A binder for this superoxide dismutase from Halobacteria had to solve a problem of mixed chemistry. The site placed acidic and basic side chains close to aromatic and aliphatic ones, so covering its nonpolar surface risked leaving a charge without a partner. All structures and binding effects described here were computed, and none was measured.

The target sequence was: MNDENKATPLPAASRRSFLQATGVTAGLVGIGAPTAIADTNDEAATTTMTYELPPLPYEYDALEPSIDARIMELHHDKHHQGYVDGANAALESLAEMRQSGNFDDVKSVKRDLSFNLSGHVNHSVFWQNMSPDGGGEPDGTLADAIDEHFGSFDGFKQDFSAAAKNVEGSGWGMLVYDHVADKPIVIQAENHNDIGVQGSTPLLVLDVWEHAYYLQYENSRGEYVDNFWNVVNWDDVAERYEVAREANVFGEC

The starting design, a helical minibinder of 66 residues, was: QEPFDLEKKKDEVFKAIKKAYENGQHDQVEEILEDFEDKLGDYTITEEQAERAENFMQLLEDYFLE

Computed backbone of the complex, before any changes:
């Protein structure tokens, strides 16, 4: 558990070695070693995990110069894989708790599930939200909805960019479909799973964790956010919008 | 207590590690990262600063020590 707000010096134990060996101490599974990958051995035959790392829909260098190939490789192959592993491990632990009746660790395991599954969801959307042929503006019903609810595409873009740039620490700027009001809204997430909005579906997500940009942009998060618009896959966003707005999640009262 | 500017320290460490890495000096990369971790112990830092420092150190390990 990474709860070290004790107004004390950084703990004496080597966090670097611990993080590399275990992958997570406080729900930071996305940067750990993949030693907990459930089944990469042919001898174990066809074991299926609940969650799997989706392939990138393009080559690692396809989004250059907006996002360097090295970032894409690490971010997808290491960080996202870590979230997949952590989410699967949490589900397995919870199943064992149900079998034994011993829920002593339920709080920490539920926090692990929340963090890792949200990380898996957001990164899965993120890869599809981008394209080497991306950029420009939406058209069709998504463009109409953006005009209606944000005033204009430029108004939306400013709203979204401000949300992403102003995330406190690690997190996301997000366009989501609000199923309660049946409209798109812009929100933030901290980490992957904090300050989000229940009852919403991600449409466009921008990762502003430093692992998403620091190796290329350093402390210039703003420049990273500005360059993101060059690679947005508006076809994917529009498809997610159509699916979300047709869902009858809350029914009529 | 000394004032602590985590963002300035991250910038200094990143630039130093990147330069050492590009020059093939992998032992120096590891030494710079260890020195950063040790020197954080000289400050009183918040839980948020500790979390950000941990994430940053792990990022540097993943990029430069793999």

At the outset, the binder's first and third helices formed the interface. Its F14 and F56 lay against target Y214, while its D11 and E48 sat near like charges, target E218 and E168.

The first step, E2P, left the ranking essentially unchanged. Neither residue at this loop position near the binder's N terminus made steady contact with the target, and the starting design remained the current lead.

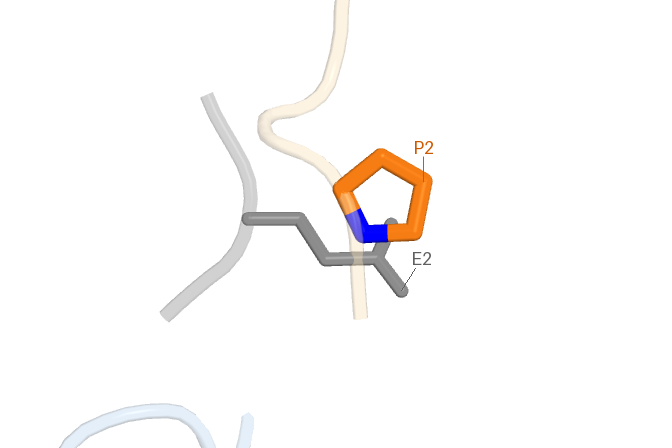
E2P, with no target residue near enough to draw; close-ups show the old side chain in gray, the new in orange and target residues in blue. Throughout, dashed lines are the polar contacts of just the one model drawn; some don't hold up in repeat predictions, and the text doesn't count them.

The predicted effect of E47D was also neutral, and it was not kept. Shortening this acid in the third helix changed little, as neither form held a steady contact.

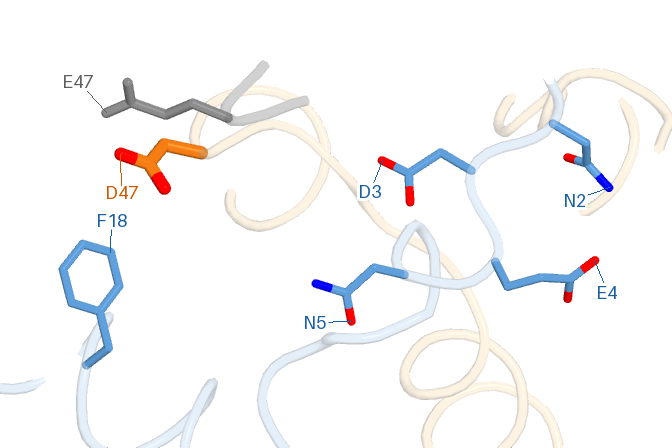
E47D with target N2, D3, E4, N5 and F18.

With D11H, E48R and Y63H together, the modelled interface improved, giving a new lead. In the first helix, H11 replaced a repulsion from target E218 with a hydrogen bond. In the third, R48 exchanged an unfavorable proximity to target E168 for a salt bridge with E190. H63 lost the tyrosine's contact with target L74 but hydrogen-bonded to R70. Relief of two repulsions plausibly helped, although no substitution was tested alone.

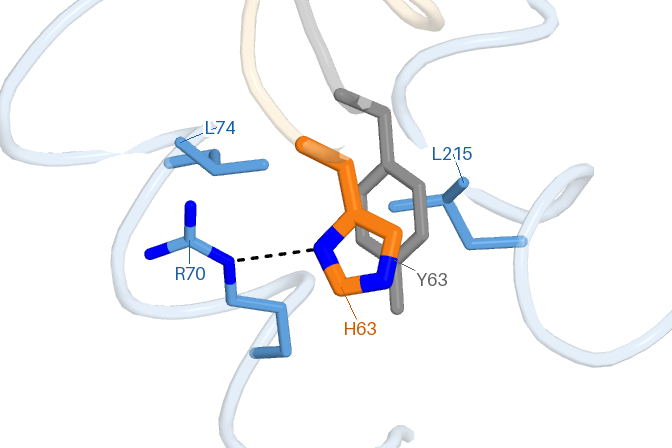
Y63H with target R70, L74 and L215.

The pair R48N and F56Q ranked far lower and was discarded. The short, neutral N48 could not maintain the salt bridge to target E190, and Q56 only grazed target Y214, where the phenylalanine had packed. Either loss could have been responsible.

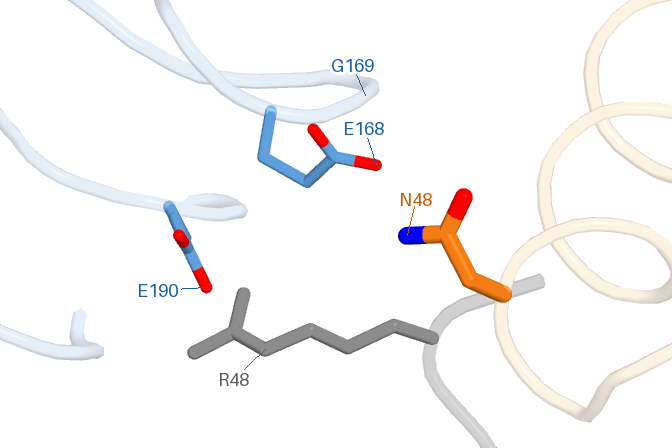
R48N with target E168, G169 and E190.

H11Y with E30V was about equal to the current lead by the score, and neither was retained. Y11 gave up the hydrogen bond to target E218 but packed against E218 and N219 and formed a backbone hydrogen bond with Y214, perhaps an even trade. V30, in the second helix, just brushed target P11.

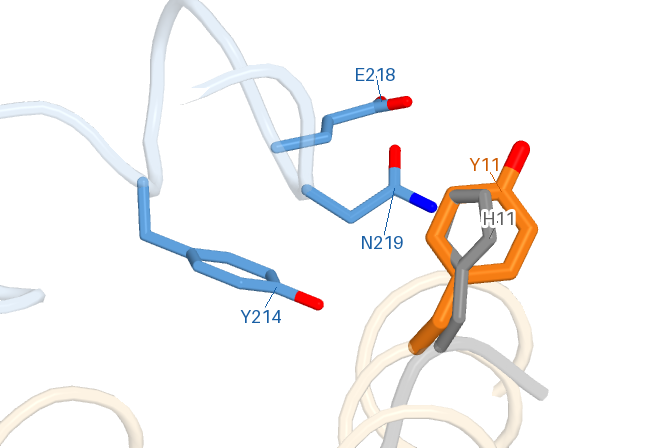
H11Y with target Y214, E218 and N219.

The combination of K15L, E37D, A53L and E54D was predicted to weaken binding and was dropped. Shortening the binder's E37 removed its packing against target R16. Positions 15 and 54 stayed marginal and position 53 made no steady contact, so the cause was uncertain.

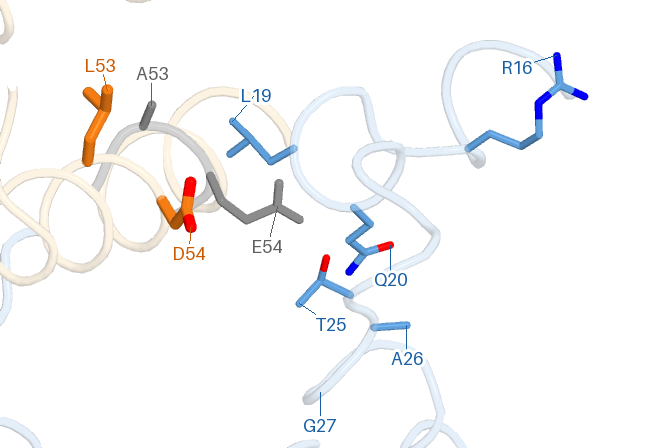
E54D and A53L with target R16, L19, Q20, T25, A26 and G27.

K10L ranked higher and was carried forward. This first-helix substitution surrendered a salt bridge with target E210 for only a glancing contact with Y214, which did not explain the gain. The binder shifted, however, so that its K18 paired with target E218 and its H11 hydrogen-bonded to N219. The benefit may therefore have been indirect.

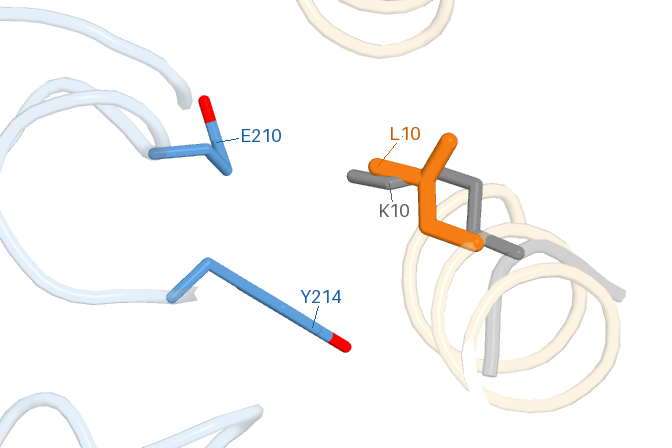
K10L with target E210 and Y214.

The modelled interface deteriorated sharply with K18F, and the lysine was kept. The phenylalanine lost the salt bridge to target E218 and found no steady contact in exchange. As this was the only substitution, it suggested that the binder needed a positive charge here.

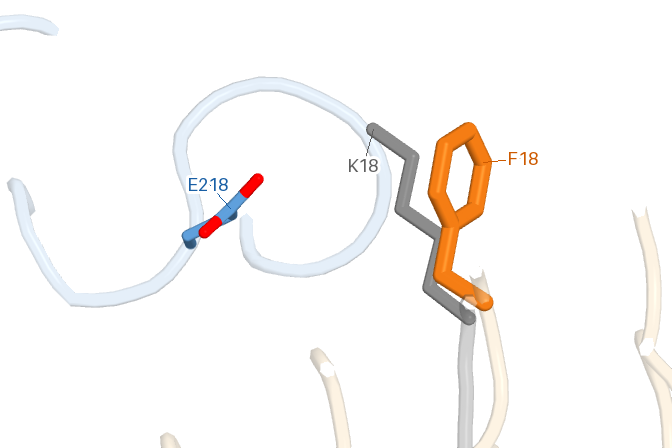
K18F with target E218.

F56V was inferior by the score and was also set aside. The phenylalanine had packed against target E210 and Y214, whereas the smaller valine reached only E210. New contacts elsewhere in the shifted pose apparently did not compensate for the lost aromatic packing and the accompanying loss of the binder's K18 salt bridge.

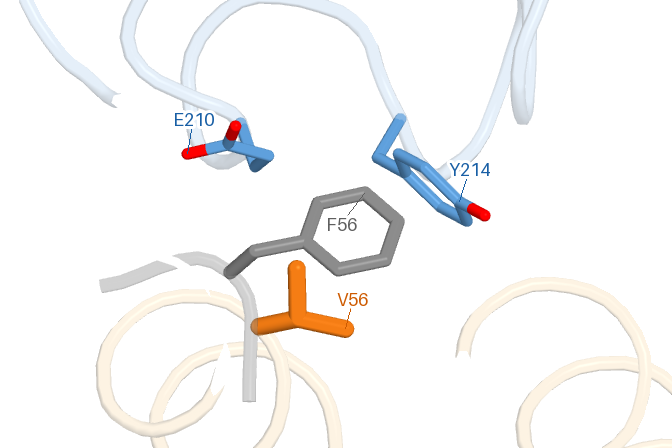
F56V with target E210 and Y214.

For Q49E with N55T, both in the third helix, the predicted effect was positive, and the pair entered the current lead. Position 49 made no steady contact in either form, but T55 packed against target H211 as well as W209. The binder's K15 also gained a salt bridge to target E218, its R48 reached the backbone of E168, and its H11 switched its hydrogen bonding to Y214. The gain could not be assigned to one substitution.

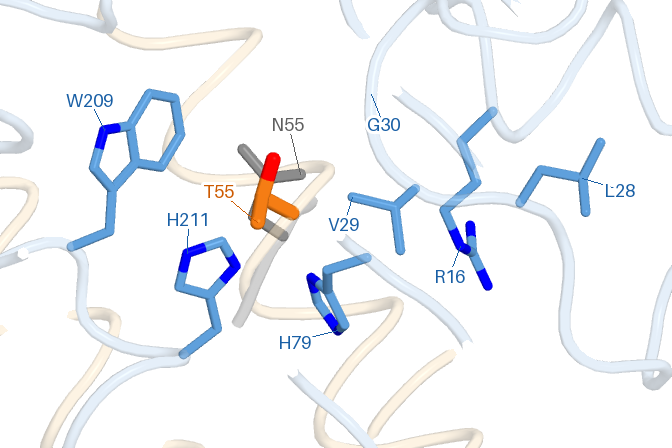
N55T with target R16, L28, V29, G30, H79, W209 and H211.

G41M, R48F, L59Y and E66Y together ranked far lower and were rejected. F48 merely rested against target E168, forfeiting the arginine's salt bridge with E190 and its hydrogen bonds to the backbone of E168 and S170. The bulkier Y59 kept target H211 but traded L215 for Y214. Positions 41 and 66 had no steady contacts before or after, making the lost arginine network a likely, though unproven, cause.

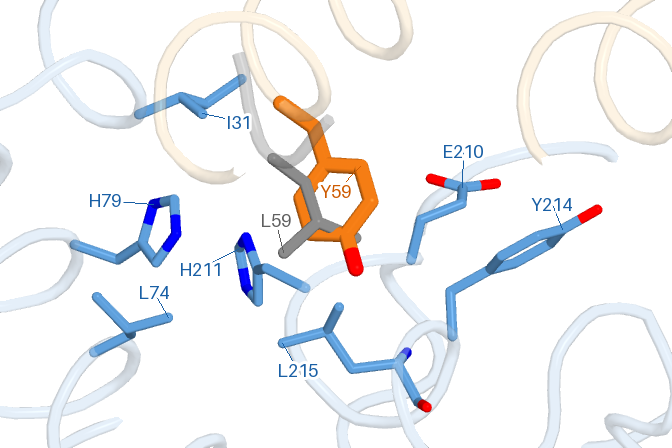
L59Y with target I31, L74, H79, E210, H211, Y214 and L215.

The modelled interface neither improved nor deteriorated appreciably with E12I, E47R and T55D, so the lead stood. D55 added hydrogen bonds to target H79 and H211. The binder's E47 had by now formed a salt bridge with target R111, and R47 turned this into a repulsion while hydrogen-bonding to T25. I12 stayed clear of the target. Gains and losses may have cancelled.

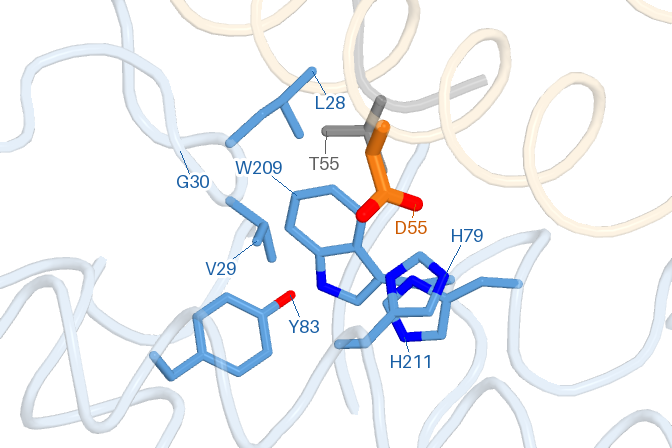
T55D with target L28, V29, G30, H79, Y83, W209 and H211.

A set comprising E7D, K15R, K19E and T55D was superior by the score and became the current lead. D55 preserved the packing against target W209 and H211 and hydrogen-bonded to H211, this time with the binder's E47 intact. The binder's R15 maintained the salt bridge to target E218, and its L10 now packed against E210. D7 lay near the like charge of target E210, and E19 made no steady contact. The aspartate at 55 was a plausible contributor, but was not isolated.

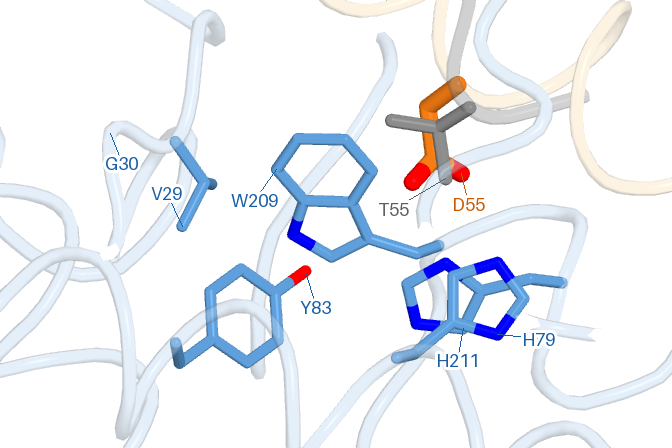
T55D with target V29, G30, H79, Y83, W209 and H211.

L10R, D55Y, E61W and H63E were jointly predicted to weaken binding greatly and were not adopted. R10 and E63 formed salt bridges with target E210 and R70, respectively. However, Y55 lost both the packing and the hydrogen bond to target H211, and W61 exchanged a salt bridge with target R15 for contact with L19. The new ion pairs evidently did not rescue the combination.

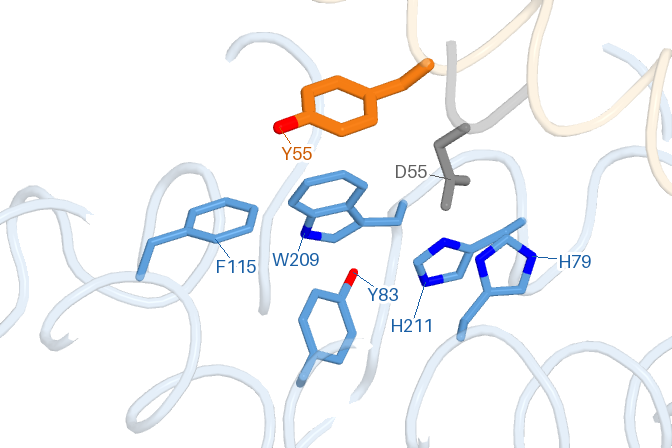
D55Y with target H79, Y83, F115, W209 and H211.

F14D had a negative predicted effect, and the phenylalanine stayed. Its ring had spanned target Y214, L215 and E218, whereas the aspartate packed only against Y214 and brought a negative charge near E218. Reduced nonpolar contact and added repulsion probably both mattered.

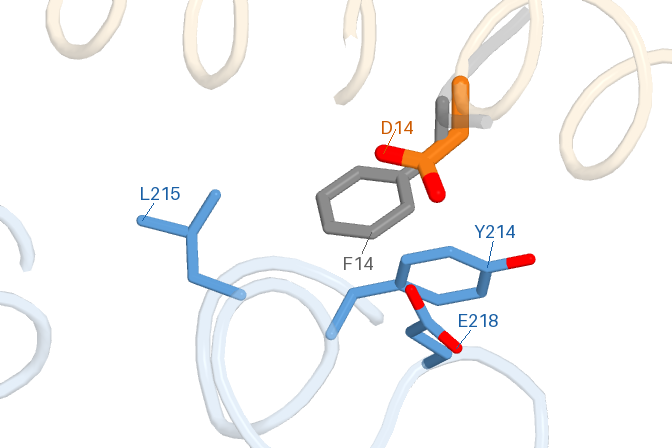
F14D with target Y214, L215 and E218.

With K18I, R48N and L59V, the design ranked far lower, and the lead was unchanged. I18 packed against target E210 and Y214 instead of pairing with E218. N48 lost the arginine's whole network and scarcely reached target D85, while V59 left target H211 and L215 for a faint contact with L74. Three interactions went at once, so their costs could not be separated.

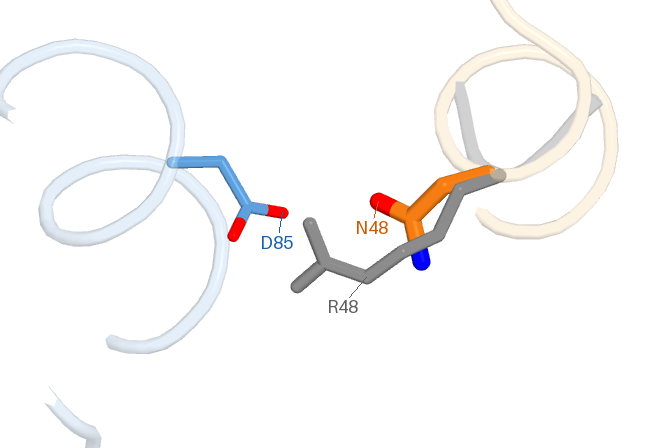
R48N with target D85, the old binder laid onto the new pose.

The best design overall carried E7D, K10L, D11H, K15R, K19E, E48R, Q49E, N55D and Y63H. It ranked far higher than the start, and its interface was predicted with confidence.

Its sequence was: QEPFDLDKKLHEVFRAIKEAYENGQHDQVEEILEDFEDKLGDYTITEREAERAEDFMQLLEDHFLE

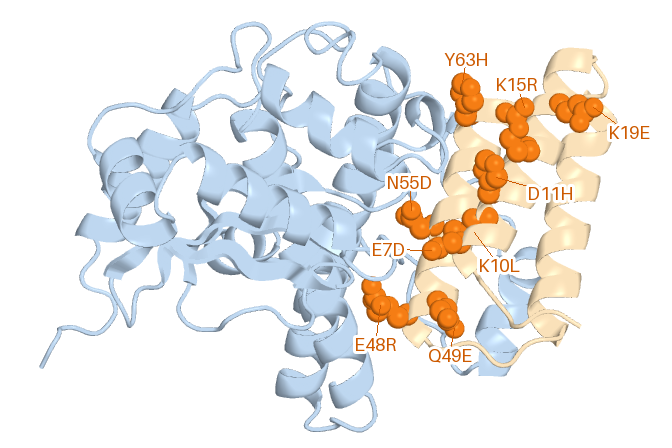
The final complex, with the target in pale blue, the binder in pale orange and side chains that differ from the start as orange spheres.

The predictions favored a binder that covered the target's Y214 and L215 with large nonpolar side chains and met the surrounding acids with positive charge. Single substitutions gave the clearest support, favoring phenylalanine at binder positions 14 and 56, lysine at 18 facing target E218, and leucine over lysine at 10.

Combined substitutions further suggested arginine at 48 for target E190 and the nearby backbone, a basic residue at 15, and histidine or tyrosine at 11. Along the third helix, they pointed to a small polar residue at 55 against target W209 and H211, leucine at 59, and histidine at 63 beside target R70. The changes to avoid were placing acids near target E218, shrinking the two phenylalanines, and neutralizing binder positions 18 or 48. An additional salt bridge did not in itself guarantee a better predicted interface.